# A helical minibinder against a GIY-YIG nuclease family protein

A phenylalanine near the start of the target chain places its aromatic ring in a site shared between the N-terminal segment and a later helix. The target is a GIY-YIG nuclease family protein from Gammaproteobacteria, and the binder has 63 residues. All structures and outcomes here are computed, not measured.

Target sequence: MIVDDQFQSRVQKSIKLLMERDPVIIQYDDINDLSLNSNINDERIKNEVVKGANIYALWVRGKSCSEWTPMYVGQRTESKIIERIKQHLFKKPKQTQSKLSKVENVVSKGSSIGITTIHVSPDPLRLSIEDQIIYQNTPTGKVLPWNNKSRNKPLVRT

Starting binder: MENMTPQELFNRAYRLAEKLAEKDPSGKRVEKSITLLKKAVRAGGSDEEKRRKFIEVIRFLEQ

Structure prediction before any mutation:
């Protein structure tokens, strides 16, 4: 549901800031055990989120491709976002849902992984902005396919 | 609020949430309100069901 032109303008600005720049490349020295790769990426991830990021995107670039494809958008508070990104990219607790299995699959095929982030202020508005970034970019399934994992099943909303 | 459309009620609820988020550093009431608004929109339902849920969020934010 669209609030008004001001909200729409904010969503479009957020899409541009998140989607229209070069992703930070995640380095994988060991593609057989992604958990071994976290520490070598610590500084580049910290530098990407240093301004208090609370929305992030995960990107894939195929081994023979020059173009990045955005696969997933998510959100966390400023204090939690680095931990959440690492759960997608390297290692997660057993009971935590993440995109780690999808990341493992594309990395095993030689694809590159990238991240971008933005900050939405005030922080609670990250929830509505992230929702609209996903909603406006997923209808075709060509962008953000990891946000549409269950696209062929009805969503249970209750 | 009895004469407002679901869209008008949603806009009012969201603008209240936006203003409160600027004044409330914790933002817990605002986060709950935005979550409830998202659930109401995605649940579908009749215009009357949506209006009722959006009115509840407005009242919650005005407490």
């Amino acid at each position: 549901m669209i609030v008004d032109d001001q909200f729409q303008s904010r969503v479009q600005k957020s899409i541009k800031l998140l989607m229209e720049r070069d992703p930070v490349i995640i380095q994988y020295d060991d593609i057989n055990d992604l958990s071994l790769n976290s520490n070598i990426n610590d500084e580049r991830i910290k530098n990407e989120v240093v301004k208090g990021a609370n929305i992030y995107a995960l990107w894939v670039r195929g081994k023979s491709c020059s173009e990045w494809t955005p696969m997933y958008v998510g959100q966390r508070t400023e204090s939690k976002i680095i931990e959440r990104i690492k759960q997608h990219l390297f290692k997660k607790p057993k009971q935590t849902q993440s995109k780690l299995s999808k990341v493992e699959n594309v990395v095993s095929k030689g694809s590159s992984i990238g991240i971008t982030t933005i900050h939405v202020s005030p922080d609670p508005l990250r929830l509505s902005i992230e929702d609209q970034i996903i909603y406006q970019n997923t209808p075709t399934g060509k962008v953000l396919p990891w946000n549409n994992k269950s696209r062929n099943k009805p969503l249970v909303r209750t | 609020m009895e004469n407002m459309t679901p869209q008008e009620l949603f806009n009012r609820a969201y603008r209240l949430a936006e203003k409160l988020a600027e004044k409330d550093p914790s933002g817990k009431r605002v986060e709950k309100s935005i979550t409830l608004l998202k659930k109401a929109v995605r649940a579908g339902g009749s215009d009357e069901e949506k209006r009722r849920k959006f009115i509840e969020v407005i009242r919650f934010l005005e407490q």

Binder helix 1 runs from the target's N-terminus, past that phenylalanine (Phe7), to a proline patch formed by Pro122 and Pro124. Binder helix 2 follows the target helix from Pro124 to Asp131. Edits are always in the binder, and each variant is compared with the parent sequence, the best design so far.

## The target's N-terminus and proline patch

The first variant is Gln7Lys + Leu36Tyr + Lys39Ala. Gln7 packs against the target's Ile2 and hydrogen-bonds to its backbone, while Leu36 and Lys39 have no lasting target contact. The variant is predicted to bind more weakly. Lys7 trades Ile2 for a salt bridge to the target's Asp4, and other contacts rearrange, but no single edit can be blamed.

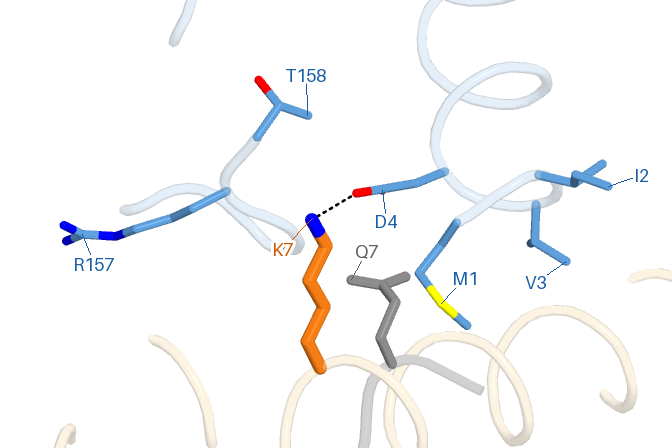
Gln7Lys near target Met1 to Asp4, with the old side chain gray, the new one orange and target residues blue. Only one of the repeated predictions is pictured each time, with dashes for its possible hydrogen bonds; some don't hold up in repeat predictions, and the text doesn't count them.

Glu31Trp replaces a helix 2 residue that rests on the target's Pro124 and Leu127 and forms a salt bridge with Arg126, despite the like charge of nearby Asp123. The edit is predicted to be strongly deleterious, and no reliable binding mode emerges. Losing the charge pair, adding a bulky ring, or both could be responsible.

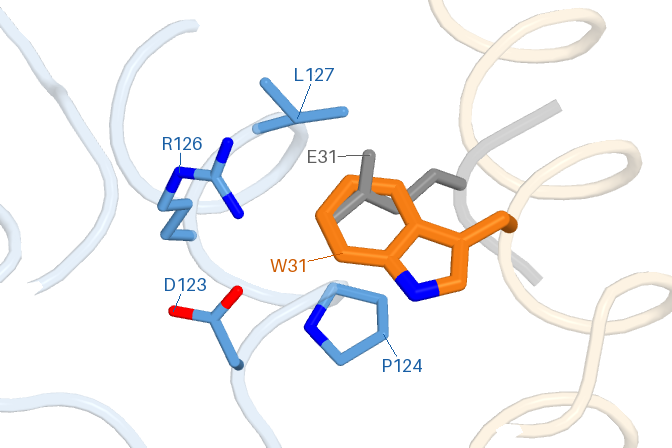
Glu31Trp beside target Asp123, Pro124, Arg126 and Leu127.

Gln7Phe + Asn11Trp + Val30Tyr introduces aromatics at both ends of the site. Gln7 and Asn11 hydrogen-bond to the backbone of target Ile2 and Val3, respectively, and Val30 touches Pro124. This variant underperforms badly in silico, and its placement is uncertain. The rings may crowd the interface, and phenylalanine cannot reproduce glutamine's hydrogen bond.

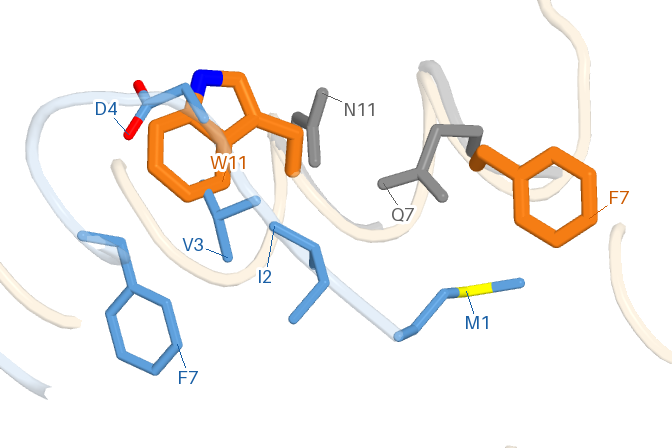
Gln7Phe and Asn11Trp laid onto the parent's pose, near target Met1 to Asp4 and Phe7.

Pro6Tyr + Glu18Tyr alters helix 1, where Pro6 makes no steady contact and Glu18 lies against the target's Leu125. Binding is predicted to be much weaker, with no dependable model of the complex. Tyrosine may fit poorly beside Leu125, or the start of the helix may need its proline.

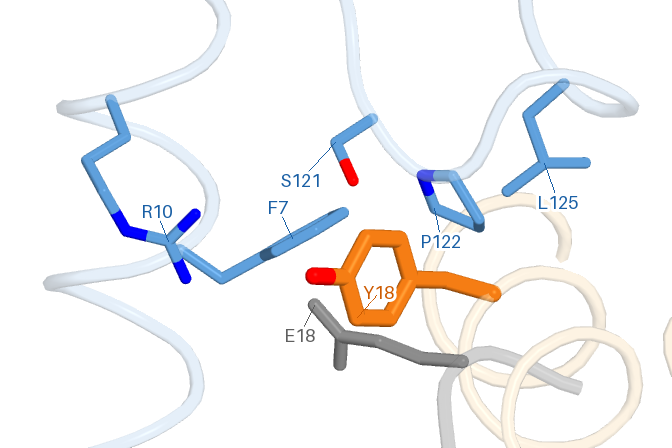
Glu18Tyr near target Arg10, Pro122 and Leu125.

In Glu22Asp + Val30Ala + Ala43Leu, Glu22 and Val30 originally cover the target's Pro122 and Pro124, and Ala43 sits in a loop without a regular partner. The combination is predicted to be highly deleterious and yields no convincing pose. Shortening both side chains plausibly leaves the proline rings uncovered, although Leu43 could also contribute.

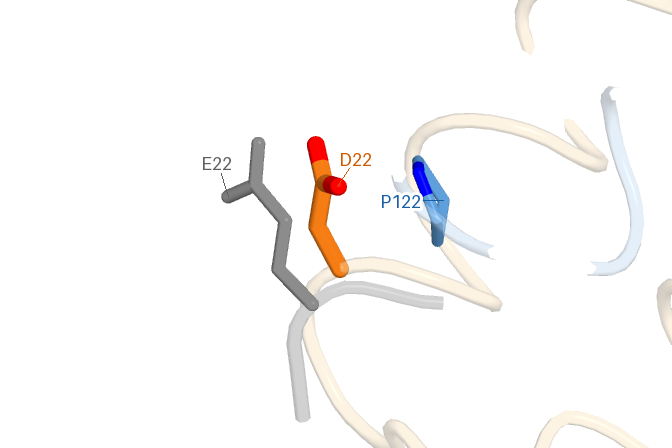
Glu22Asp beside target Pro122.

Tyr14Ile + Glu31Lys + Val41Ile touches both helices. Tyr14 packs on the target's Val3, Phe7 and Ser128 and hydrogen-bonds to that serine, Glu31 pairs with Arg126, and Val41 has no steady contact. The variant is predicted to bind far more weakly and cannot be placed with confidence. Removing the central ring and putting a positive charge next to Arg126 are both plausible causes.

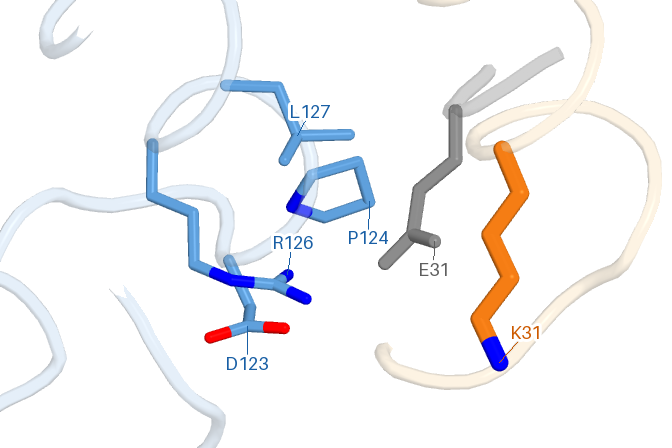
Glu31Lys among target Asp123, Pro124, Arg126 and Leu127.

## Binder helix 1 and the end of helix 2

Gln7Thr + Lys39Tyr shortens the residue that holds the target's Ile2 and replaces a lysine with no persistent partner. The pair underperforms by a wide margin in silico. Neither new side chain engages the target steadily, though binder Ile34 gains contact with Pro124. Threonine may be too short to reach Ile2, and losing the charge at position 39 may also matter.

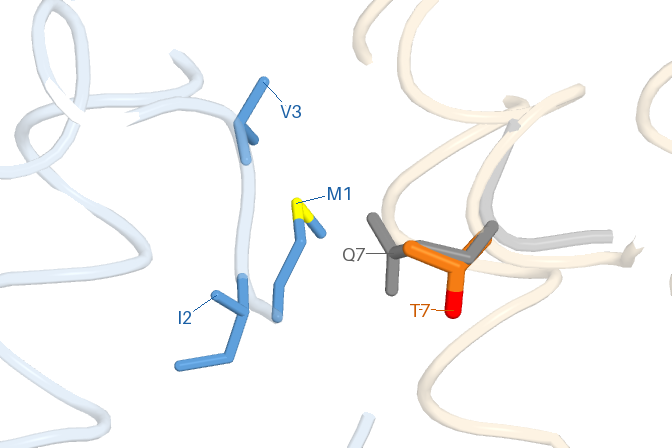
Gln7Thr near target Met1, Ile2 and Val3.

Lys39Arg + Arg42Tyr changes that same lysine along with Arg42, which forms a salt bridge to the target's Asp131. The result is predicted to be neutral, and the parent sequence stays. Arg39 also lacks a steady contact, while Tyr42 packs against Asp131 and hydrogen-bonds to it. A long hydrogen-bond donor can apparently stand in for the salt bridge in this background.

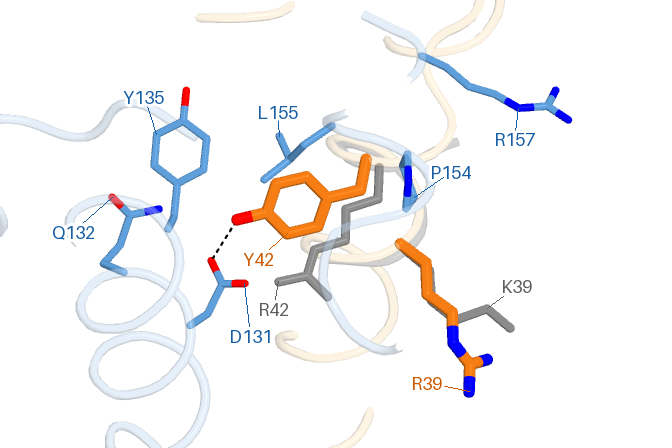
Arg42Tyr and Lys39Arg near target Asp131, Gln132 and Tyr135.

Asn11Ser shortens the residue that packs on the target's Val3 and hydrogen-bonds to its backbone. It is predicted to bind more weakly. Ser11 turns to the target's Asp4 for both packing and a hydrogen bond, an exchange that seems not to repay the loss of Val3 in this sequence.

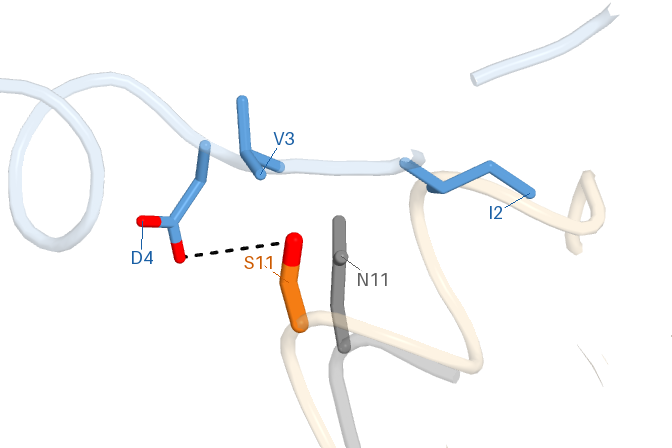
Asn11Ser beside target Ile2, Val3 and Asp4.

Gln7Lys + Asn11Ser + Ser33Ala replaces the binder's links to the backbone of target Ile2 and Val3, plus a helix 2 serine with no stable contact. It outperforms in silico and becomes the parent sequence. Lys7 packs on the target's Val3 and Asp4, and Ser11 again hydrogen-bonds to Asp4. Binder Phe10 gains the target's Asp4 and Phe7 and binder Val41 reaches Val3, while Tyr14 releases Ser128. Since Ser11 alone is unfavorable, the gain appears to depend on its companions. Lys7 may help reseat the target's N-terminus, and Ala33, still without a contact, may stabilize its helix.

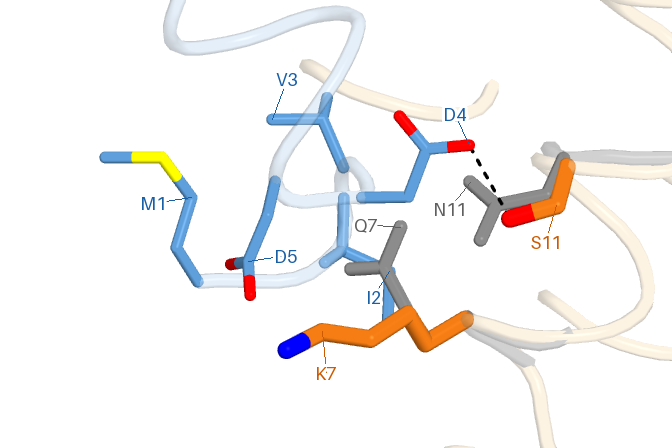
Gln7Lys and Asn11Ser near target Met1 to Asp5, with the old binder laid onto the new pose.

Arg15Lys + Arg42Asn replaces two arginines. Arg15 forms a salt bridge with the target's Asp4 and a hydrogen bond with Gln6. Arg42 pairs with Asp131, rests on Tyr135 and hydrogen-bonds to the backbone of Ser150 and Arg151. The variant is predicted to bind much more weakly, with no trustworthy pose. Asparagine probably lacks the reach for this network, though the effect of Lys15 cannot be separated out.

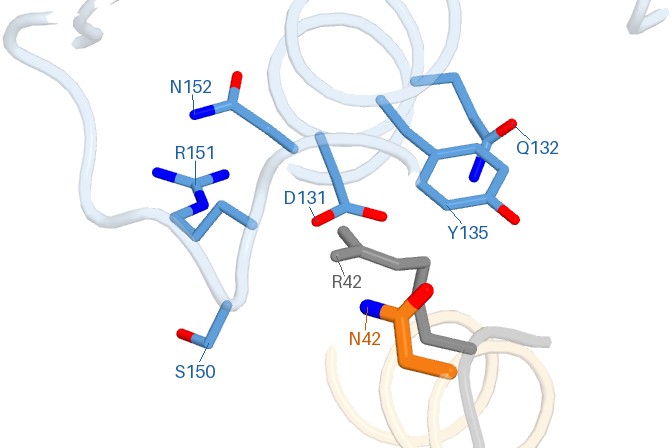
Arg42Asn laid onto the parent's pose, near target Asp131, Tyr135, Ser150 and Arg151.

Lys39Ala, now on its own, trims a side chain that has no steady hold on the target. It is predicted to be strongly deleterious. Ala39 makes no contact either, so the contacts do not explain the result. Positive charge may matter here, since only the variant with arginine has changed this position without a loss.

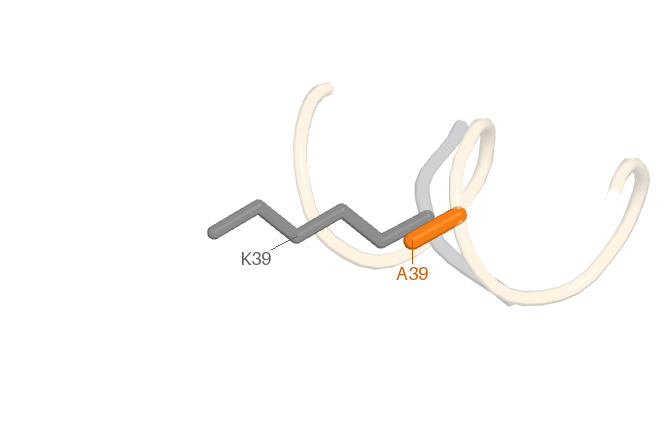
Lys39Ala, with no target residue close enough to draw.

## The binder's flanks and the target's Asp131

Gly27Ser + Leu36Tyr changes a loop glycine that only grazes the target's Pro124 and a helix 2 leucine with no regular contact. The variant is predicted to bind more tightly, and both edits enter the parent sequence. Neither new residue holds the target, but binder Ile34 picks up Pro124 and Lys39 reaches Leu155. The benefit may be indirect, through the seating of helix 2, and cannot be assigned to either edit.

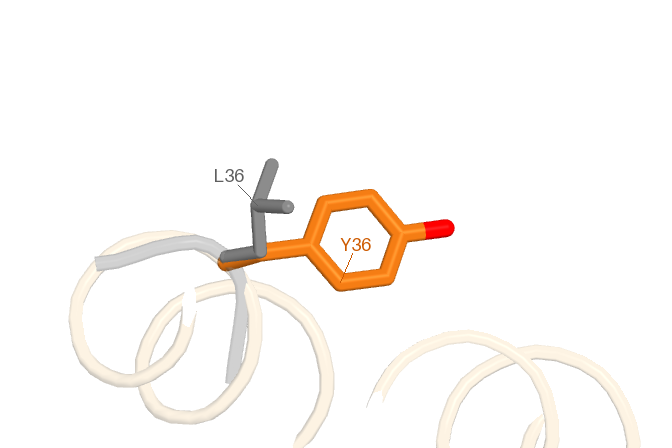
Leu36Tyr, with no target residue near enough to be shown.

Arg42Ala truncates the residue that pairs with the target's Asp131 and now lies against Tyr135 and Leu155. It severely underperforms in silico, leaving no credible pose. A methyl group can supply neither the polar bond nor the packing, which suggests that position 42 anchors this end of the interface.

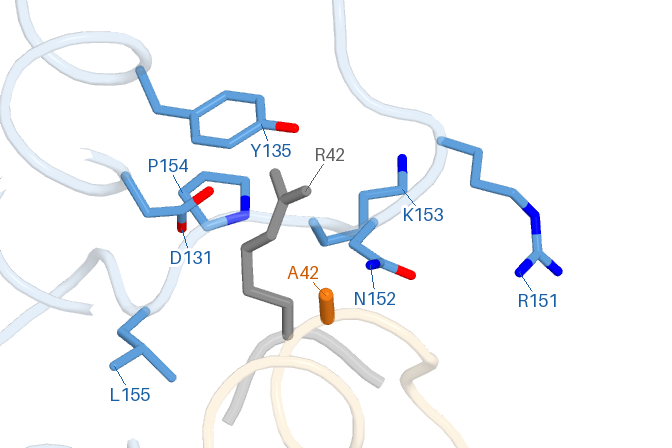
Arg42Ala near target Asp131, Tyr135 and Leu155.

Phe10Tyr + Arg42Tyr changes that arginine together with Phe10, which packs on the target's Val3, Asp4 and Phe7. Binding is predicted to be far weaker, and the complex is poorly defined. Tyr42 is tolerated in the earlier variant with Arg39, so suspicion falls on burying a hydroxyl at position 10. The background differs, however, and Tyr42 may share the cost.

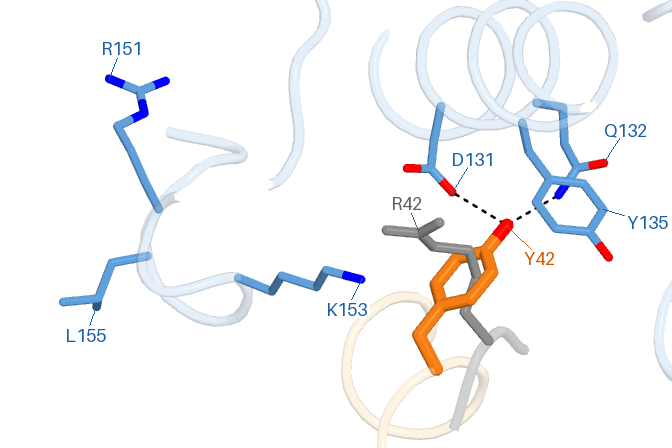
Arg42Tyr near target Asp131, Gln132, Tyr135 and Leu155.

## Around the target's Val3 and Phe7

Lys7Phe puts a ring where the binder's lysine lies along the target's Val3 and Asp4. The edit is predicted to be deleterious. The pose shifts, and the new phenylalanine contacts Val3 and the target's C-terminal Leu155, Val156 and Arg157. Binder Phe10 leaves the target's Asp4 and Phe7 for Met1 and Leu155, and Pro6 loses Ile2. The new packing seems to come at the expense of a better N-terminal fit.

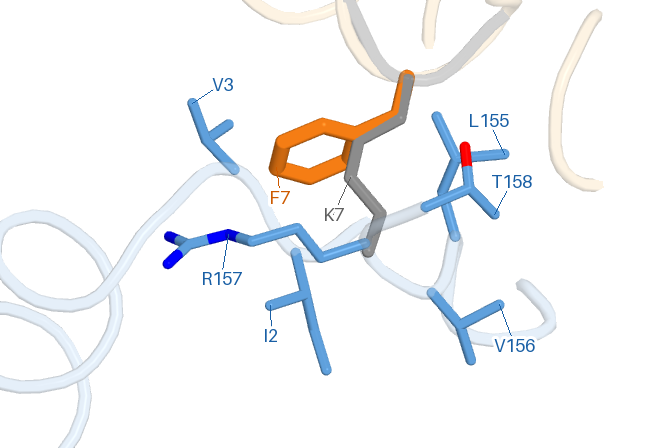
Lys7Phe near target Val3 and Leu155 to Arg157, with the old binder laid onto the new pose.

Lys38Met changes a helix 2 residue that packs on the target's Ser128, Asp131 and Leu155 without forming a salt bridge. It is predicted to be beneficial and is carried into the parent sequence. Met38 keeps Ser128 and Asp131 and adds the target's Phe7 and Gln132. Binder Tyr14 regains its hydrogen bond to Ser128, while Lys39 loses Leu155. Methionine likely suits this spot because it offers similar reach without bringing a charge into the packed center.

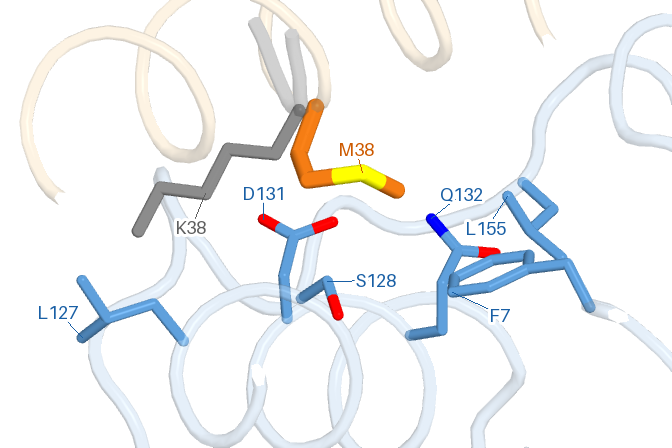
Lys38Met among target Phe7, Ser128, Asp131 and Gln132.

Val41Ala shrinks a helix 2 side chain that rests on the target's Val3. It is predicted to be neutral and is not retained. The backbone of Ala41 hydrogen-bonds to that of the target's Ile2, and binder Lys7 gains a salt bridge to Asp5. These may offset the lost packing.

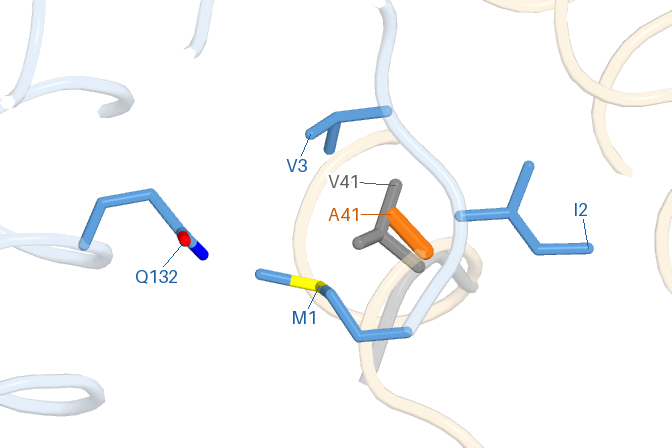
Val41Ala near target Met1, Ile2, Val3 and Gln132.

## What the target wants from a binder

The best design carries Gln7Lys + Asn11Ser + Gly27Ser + Ser33Ala + Leu36Tyr + Lys38Met. It has a confidently modelled interface and is predicted to bind far more tightly than the starting binder.

Final binder: MENMTPKELFSRAYRLAEKLAEKDPSSKRVEKAITYLMKAVRAGGSDEEKRRKFIEVIRFLEQ

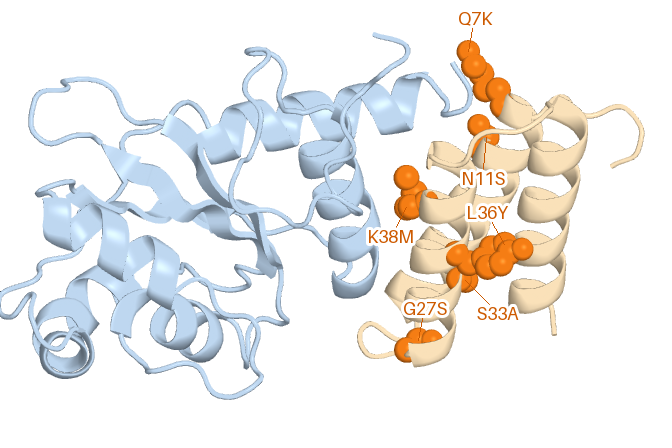
The final complex, with the target pale blue, the binder pale orange and side chains that differ from the start as orange spheres.

The predictions favor a largely nonpolar center, with binder Phe10, Tyr14 and Met38 around the target's Phe7, the Tyr14 hydroxyl bonded to Ser128, and Ile34 along the target helix. At the target's Val3 and Asp4, they favor Lys7 and Ser11, adopted together with Ala33. Binder Pro6, Lys50 and Phe54 pack on the target's Ile2, and position 41 accepts valine or alanine.

Along the target helix, the predictions favor an acidic side chain at binder position 31 for Arg126 and a long hydrogen-bond donor at 42 for Asp131, with arginine the safest choice. Binder Ala21, Glu22 and Val30 cover the proline patch, and Glu18 lies on Leu125. Position 39 appears to need a basic residue, although it has no steady partner.

The edits to avoid, on the clearest computed evidence, are phenylalanine at binder position 7, tryptophan at 31, alanine at 39 or 42, and Ser11 without its companions. Other added aromatics along helix 1 and shorter side chains over the prolines are also disfavored, though only on the evidence of combined edits.